# Redesigning a minibinder against a FlaF family protein

The target is a flagellar FlaF family protein from Haematospirillum.

Target sequence: MSARTLSETCEGEALALFLVSDAISLAEEKGDQALMDAAIEKNLDIWLTVKAHCITGSTIFPQHIRNNLMALADYVSRETALIMQGNGGNRSRSLAAINLQIAEGLLESVRNSEVSNDNALENSEKEMHGTLEDSAVH

Starting binder sequence: MSKERKKELVEEFSKVLEAGDEKALEKLFEENKEEIEEELGVDFSDSEFKPEELRAFVFFFLDYLIYN

Backbone model:
Amino acid sequence: MSARTLSETCEGEALALFLVSDAISLAEEKGDQALMDAAIEKNLDIWLTVKAHCITGSTIFPQHIRNNLMALADYVSRETALIMQGNGGNRSRSLAAINLQIAEGLLESVRNSEVSNDNALENSEKEMHGTLEDSAVH
Amino acid sequence: MSKERKKELVEEFSKVLEAGDEKALEKLFEENKEEIEEELGVDFSDSEFKPEELRAFVFFFLDYLIYN
Repeated sequence: MSARTLSETCEGEALALFLVSDAISLAEEKGDQALMDAAIEKNLDIWLTVKAHCITGSTIFPQHIRNNLMALADYVSRETALIMQGNGGNRSRSLAAINLQIAEGLLESVRNSEVSNDNALENSEKEMHGTLEDSAVH
Repeated sequence: MSKERKKELVEEFSKVLEAGDEKALEKLFEENKEEIEEELGVDFSDSEFKPEELRAFVFFFLDYLIYN
């Protein structure tokens, strides 16, 4: 899968997370359980897709970030089940907040990828090589 | 949350994350839970994080604090 395709997928996931976070907040404001159920189901679908991409390596993220995203997807899955069983309480607010934090991070990663990952990586390697030599003098 | 307080939280939580001490992480989170809830506008009283989920949440929350 090309780097452009991975960046486009990541951007799409970030935008979807923003939109569904807004839908969750709106459903909570209105006290509309049908709207909440629809928003939370959509949210879970997005997170399961993110998790699948982390498992297969179909993402721009390094392994430690993928591990954290997969753990959050498991949290989202469990909380979604509780909300849909009528045990919502304040669970929807935590899901909306997590979405916003993650979506901001995904968009930041897309911006960095669009600034030419190969050139940025090549420059970082040169700087890291020089930095490593200085550290070795320690 | 003040810039100084954000730096303090980032430093304290980062040490615990690096140590991999799950009980220390839970304790530090519970000690700061109300402040975190106010910053994000959330209430975690009904939520239960498994250790790996709490670590993931804290990891991304620290990233949020650094850039906001």

All structures and binding effects described here are computational predictions, with no experimental measurements behind them.

## Round 1: E52I

After E52I, the binder is predicted to hold the target more loosely than the starting design does. Glu52, in binder helix 3, only grazes target Ala71, as does isoleucine, so the contacts do not explain the loss. Glu52 stays.

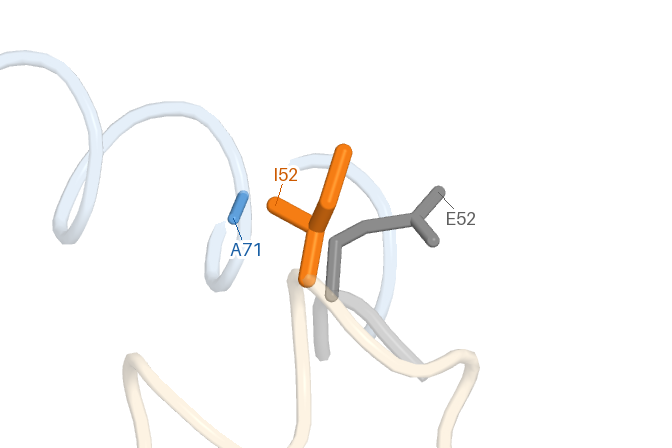
E52I beside target Ala71, with the old side chain gray, the new one orange and the target blue. Throughout, dashed lines are the polar contacts of just the one model drawn; the description keeps to bonds found in a majority of the models.

## Round 2: A56S

A56S weakens predicted binding. Ala56, in binder helix 3, rests against target Asn68 and Leu72. Serine keeps both contacts and adds a hydrogen bond to Asn68, which may not repay the cost of stripping water from its hydroxyl. Alanine is retained.

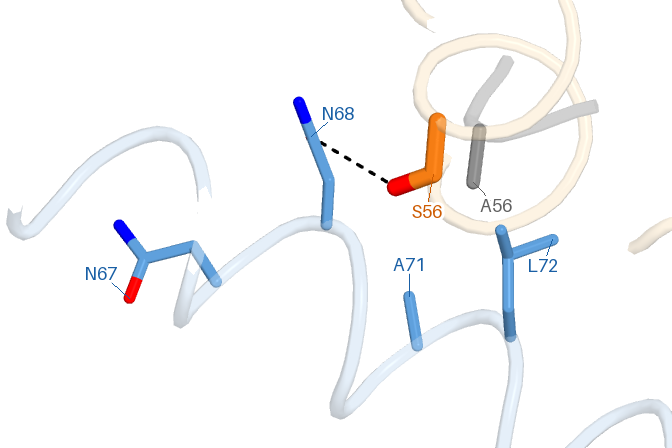
A56S with target Asn67, Asn68, Ala71 and Leu72.

## Round 3: E22D

As for E22D, the binder is expected to bind better. Neither glutamate nor the shorter aspartate makes lasting contact with the target from this position in binder helix 2, leaving the gain unexplained. The mutation is carried forward.

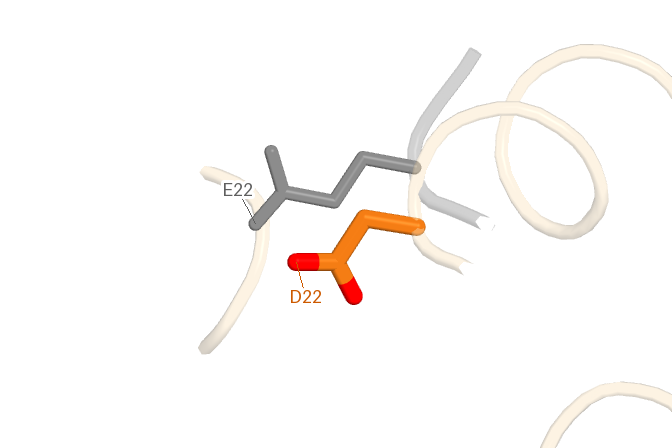
E22D, with no target residue near enough to be drawn.

## Round 4: F60E

After F60E, the modelled hold on the target is far looser than that of the best design so far. Phe60, in binder helix 3, nestles against target Asn68, Leu69, Leu72 and Ile102. Glutamate hydrogen-bonds to Asn68 and still meets Ile102 but loses the leucines, while binder Phe59 loses its packing against target Ile65 and Asn68. A charge probably suits this largely hydrophobic patch poorly, and Phe60 stays.

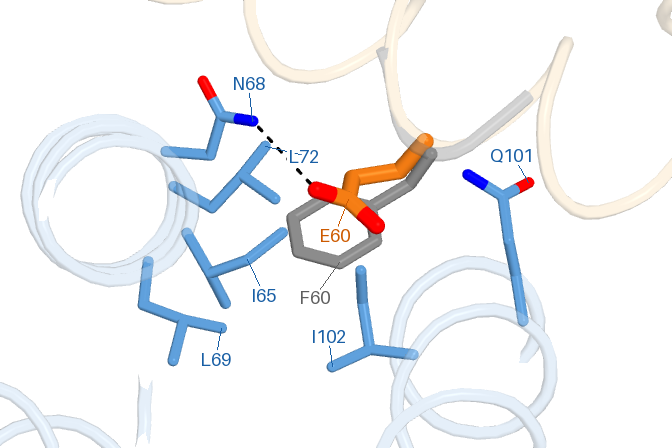
F60E among target Asn68, Leu69, Leu72 and Ile102.

## Round 5: F59R

F59R weakens computed binding and is discarded. Phe59, in binder helix 3, lies against target His64, Ile65 and Asn68, whereas arginine only brushes Asn68. A new contact between binder Tyr67 and target Glu108 apparently cannot replace the ring's packing.

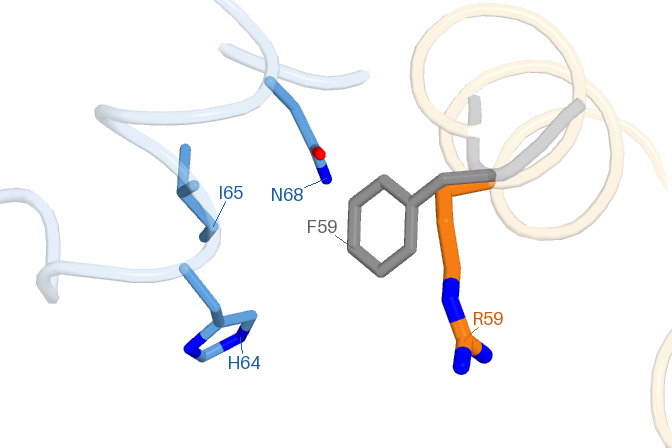
F59R facing target His64, Ile65 and Asn68.

## Round 6: F44Y

With F44Y, the binder is predicted to bind worse. Phe44, in a binder loop, lightly touches target Tyr75 and Ile98, while tyrosine settles against target Ser94 instead. The added hydroxyl may displace the ring unfavorably, so phenylalanine is kept.

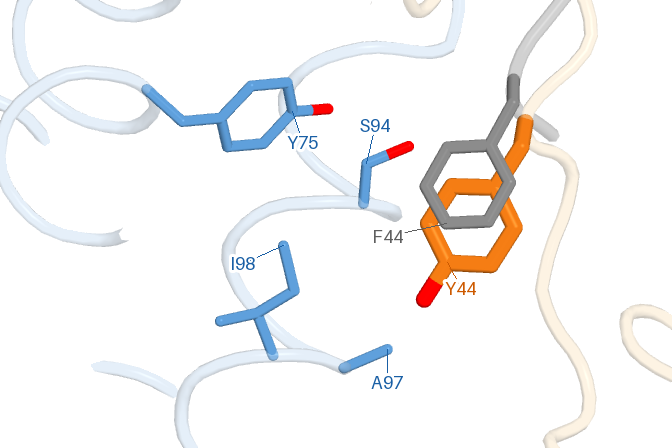
F44Y near target Tyr75, Ser94, Ala97 and Ile98.

## Round 7: A56R

After A56R, the binder is expected to hold on far more loosely than the best design so far. Alanine fits against target Asn68 and Leu72, but the arginine variant cannot be placed reliably on the target. Its long, charged side chain probably lacks room, and Ala56 stays.

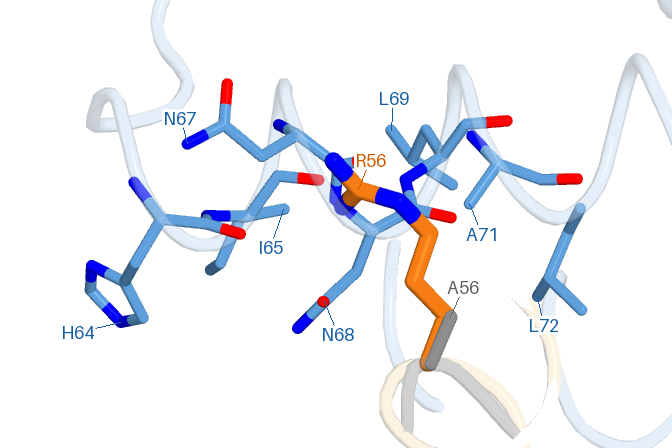
A56R laid onto the earlier design's pose, near target Asn68, Leu69, Ala71 and Leu72.

## Round 8: E52P

E52P weakens predicted binding and is dropped. In the best design so far, binder Glu52 rests against target Ala71, which proline hardly reaches. Proline also removes a negative charge and may strain the helix backbone.

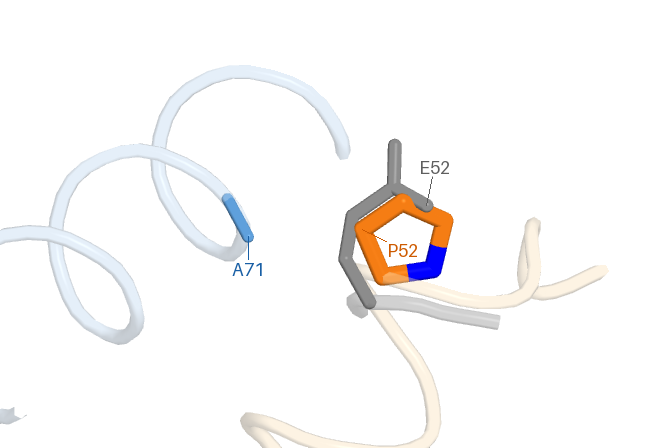
E52P beside target Ala71.

## Round 9: E53D

As for E53D, computed binding ends up far worse. Glu53, in binder helix 3, lies against target Ala71 and Tyr75 and forms a salt bridge with target Arg78. Aspartate keeps the bridge and the Tyr75 contact but loses Ala71, and binder Glu48 loses its backbone hydrogen bond to Arg78. Side-chain length therefore seems to matter even when charge is preserved. Glu53 remains.

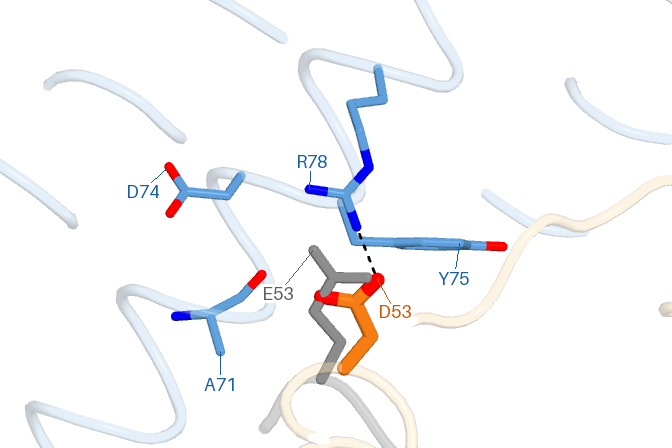
E53D with target Ala71, Asp74, Tyr75 and Arg78.

## Round 10: E52V

After E52V, the predicted hold is far looser, and the mutation is rejected. Binder Glu52's packing against target Ala71 dwindles to a glancing touch. Losing the charge and adding a β-branched residue to a helix may both hurt, though the contacts do not show why valine fares so badly.

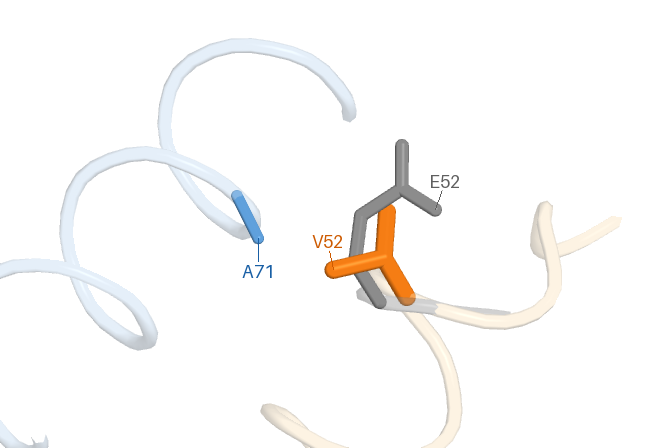
E52V next to target Ala71.

## Round 11: A56Y

A56Y greatly weakens modelled binding and is discarded. Where binder Ala56 sits neatly against target Asn68 and Leu72, tyrosine yields no trustworthy bound arrangement. Together with serine and arginine, this suggests a tight space suited to a small, nonpolar residue.

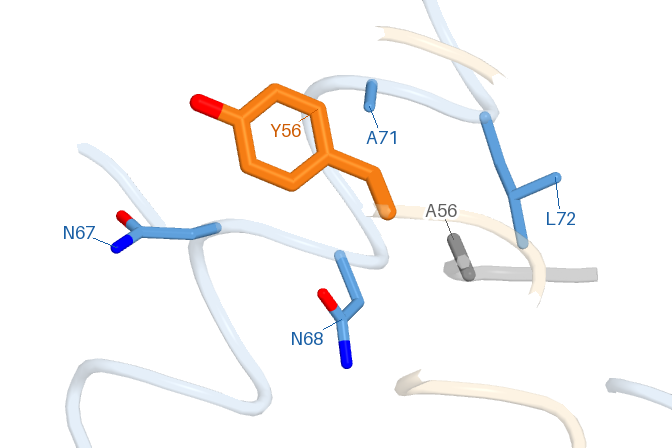
A56Y with target Asn67, Asn68, Ala71 and Leu72.

## Round 12: F59K

With F59K, the binder is expected to bind far worse. Lysine gives up the ring's contacts with target His64 and Ile65 and only skims Asn68, while binder Glu52 loses its packing against target Ala71. As with arginine, a flexible, positive chain seems a poor substitute for a flat, nonpolar face. Phe59 stays.

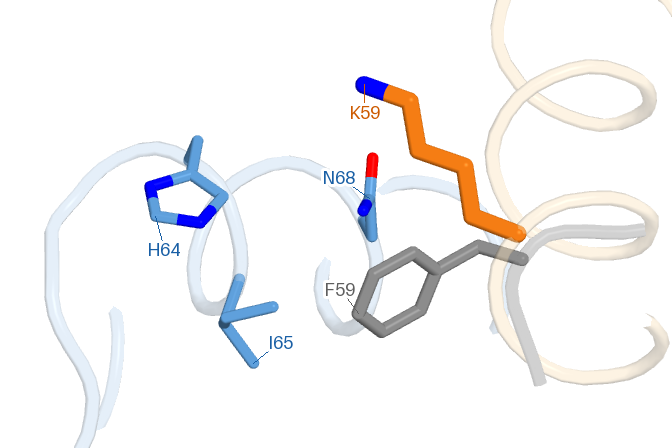
F59K facing target His64, Ile65 and Asn68.

## Round 13: L40T

After L40T, the binder is predicted to hold on more tightly than the best design so far. At this position in binder helix 2, leucine and threonine alike only graze target Ala97 and Gln101. New packing appears elsewhere: binder Val42, Tyr64 and Tyr67 meet target Ile98, Glu104 and Glu108, respectively. The smaller residue may help indirectly by letting the binder settle differently, and it is carried forward alongside E22D.

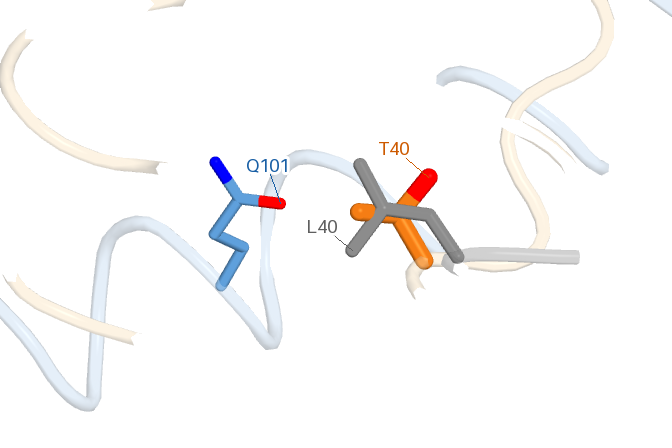
L40T near target Gln101.

## Round 14: E52K

E52K weakens computed binding and is dropped. Lysine reverses the charge and loosens the contact with target Ala71. Binder Asp63 and Tyr67 gain contacts with target Ser109 and Asn112, but binder Val42, Phe59 and Asn68 lose theirs with target Ser94, Ile65 and Glu104, respectively. Every replacement tried for Glu52 removes its negative charge, a possible common cause, although no salt bridge is seen.

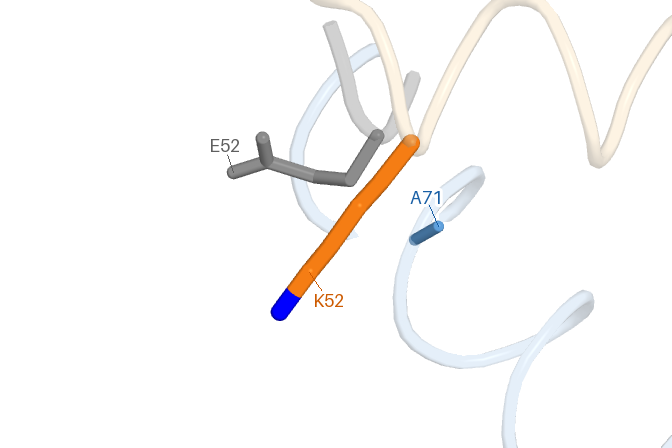
E52K beside target Ala71.

## Round 15: F57Q

As for F57Q, predicted binding ends up far worse. Phe57, in binder helix 3, leans on target Gln101 in the best design so far, whereas the glutamine variant has no dependable placement. The ring may support both the interface and the binder's own fold, and it is retained.

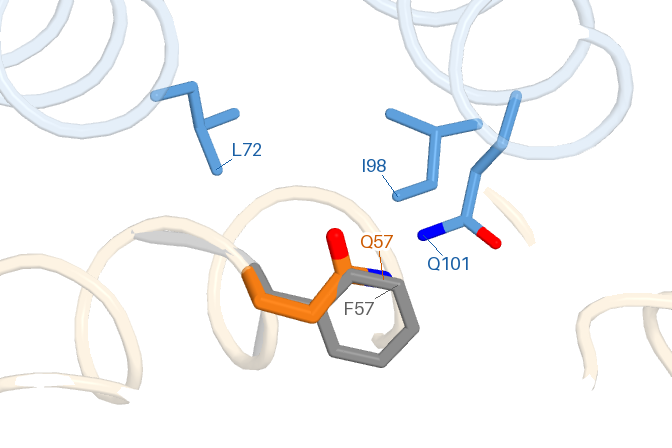
F57Q laid onto the earlier design's pose, with target Leu72, Ile98 and Gln101.

## Round 16: E48F

After E48F, the modelled hold is about as tight as that of the best design so far. This binder loop residue hydrogen-bonds to target Arg78 through its backbone before and after, which probably explains the tolerance. Binder Ser47 loses its hydrogen bond to target Glu79 without evident net cost. The mutation is not adopted.

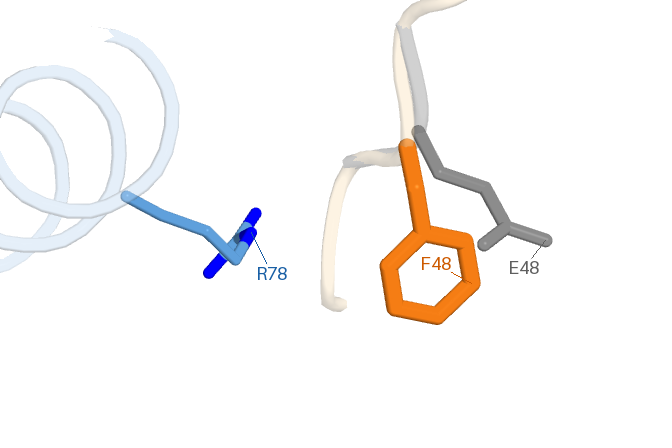
E48F beside target Arg78.

## Round 17: Y64H

Y64H strengthens predicted binding and is kept. Tyr64, in binder helix 3, rests against target Gln101 and Glu104. Histidine trades that packing for a hydrogen bond to Glu104, suggesting that a compact donor suits this polar spot better than the larger ring.

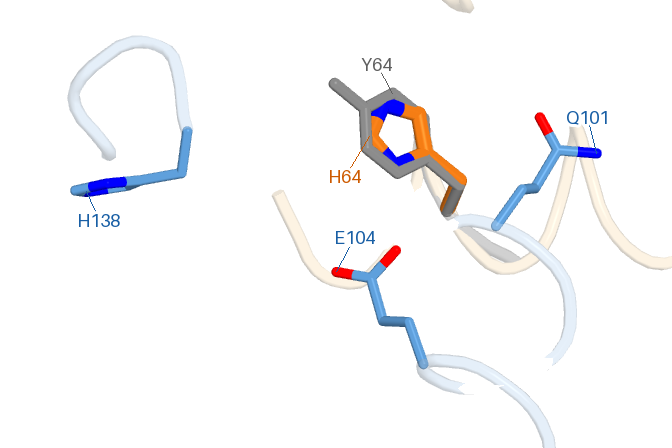
Y64H, with the old binder laid onto the new pose, near target Gln101, Glu104 and His138.

## What the target wants from a binder

The best design overall carries E22D+L40T+Y64H. It is predicted to bind far better than the starting design, and its interface is modelled with confidence.

Final binder sequence: MSKERKKELVEEFSKVLEAGDDKALEKLFEENKEEIEEETGVDFSDSEFKPEELRAFVFFFLDHLIYN

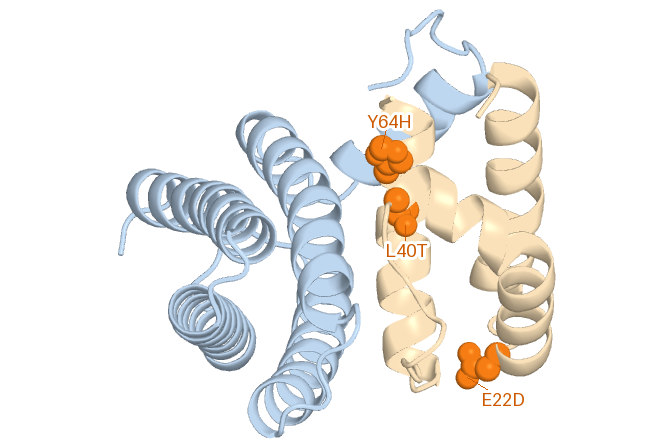
The final complex, with the target pale blue, the binder pale orange and the mutated side chains as orange spheres.

The predictions favor an interface built on binder helix 3. Phe59 covers target His64, Ile65 and Asn68, while Phe60 occupies the hydrophobic patch around target Leu69, Leu72, Ile102 and Leu106. Binder Phe57 is also worth keeping, although it is not among the final design's direct contacts. Position 56 is best left small and nonpolar.

Around this core, the models prefer glutamate at binder positions 52 and 53, the latter long enough to span target Ala71, Tyr75 and Arg78. They also favor a compact donor at binder position 64 for target Glu104. The binder loop adds packing through Val42 and Phe49 and hydrogen bonds through Asp43, Asp46, Ser47 and Glu48, whose backbone contact tolerates phenylalanine. Binder Thr40 and Asp22 are favored too, apparently for indirect reasons.

The predictions argue against charged or polar replacements for the helix 3 phenylalanines, bulk or a hydroxyl at position 56, tyrosine at 44, shortening Glu53 and replacing Glu52.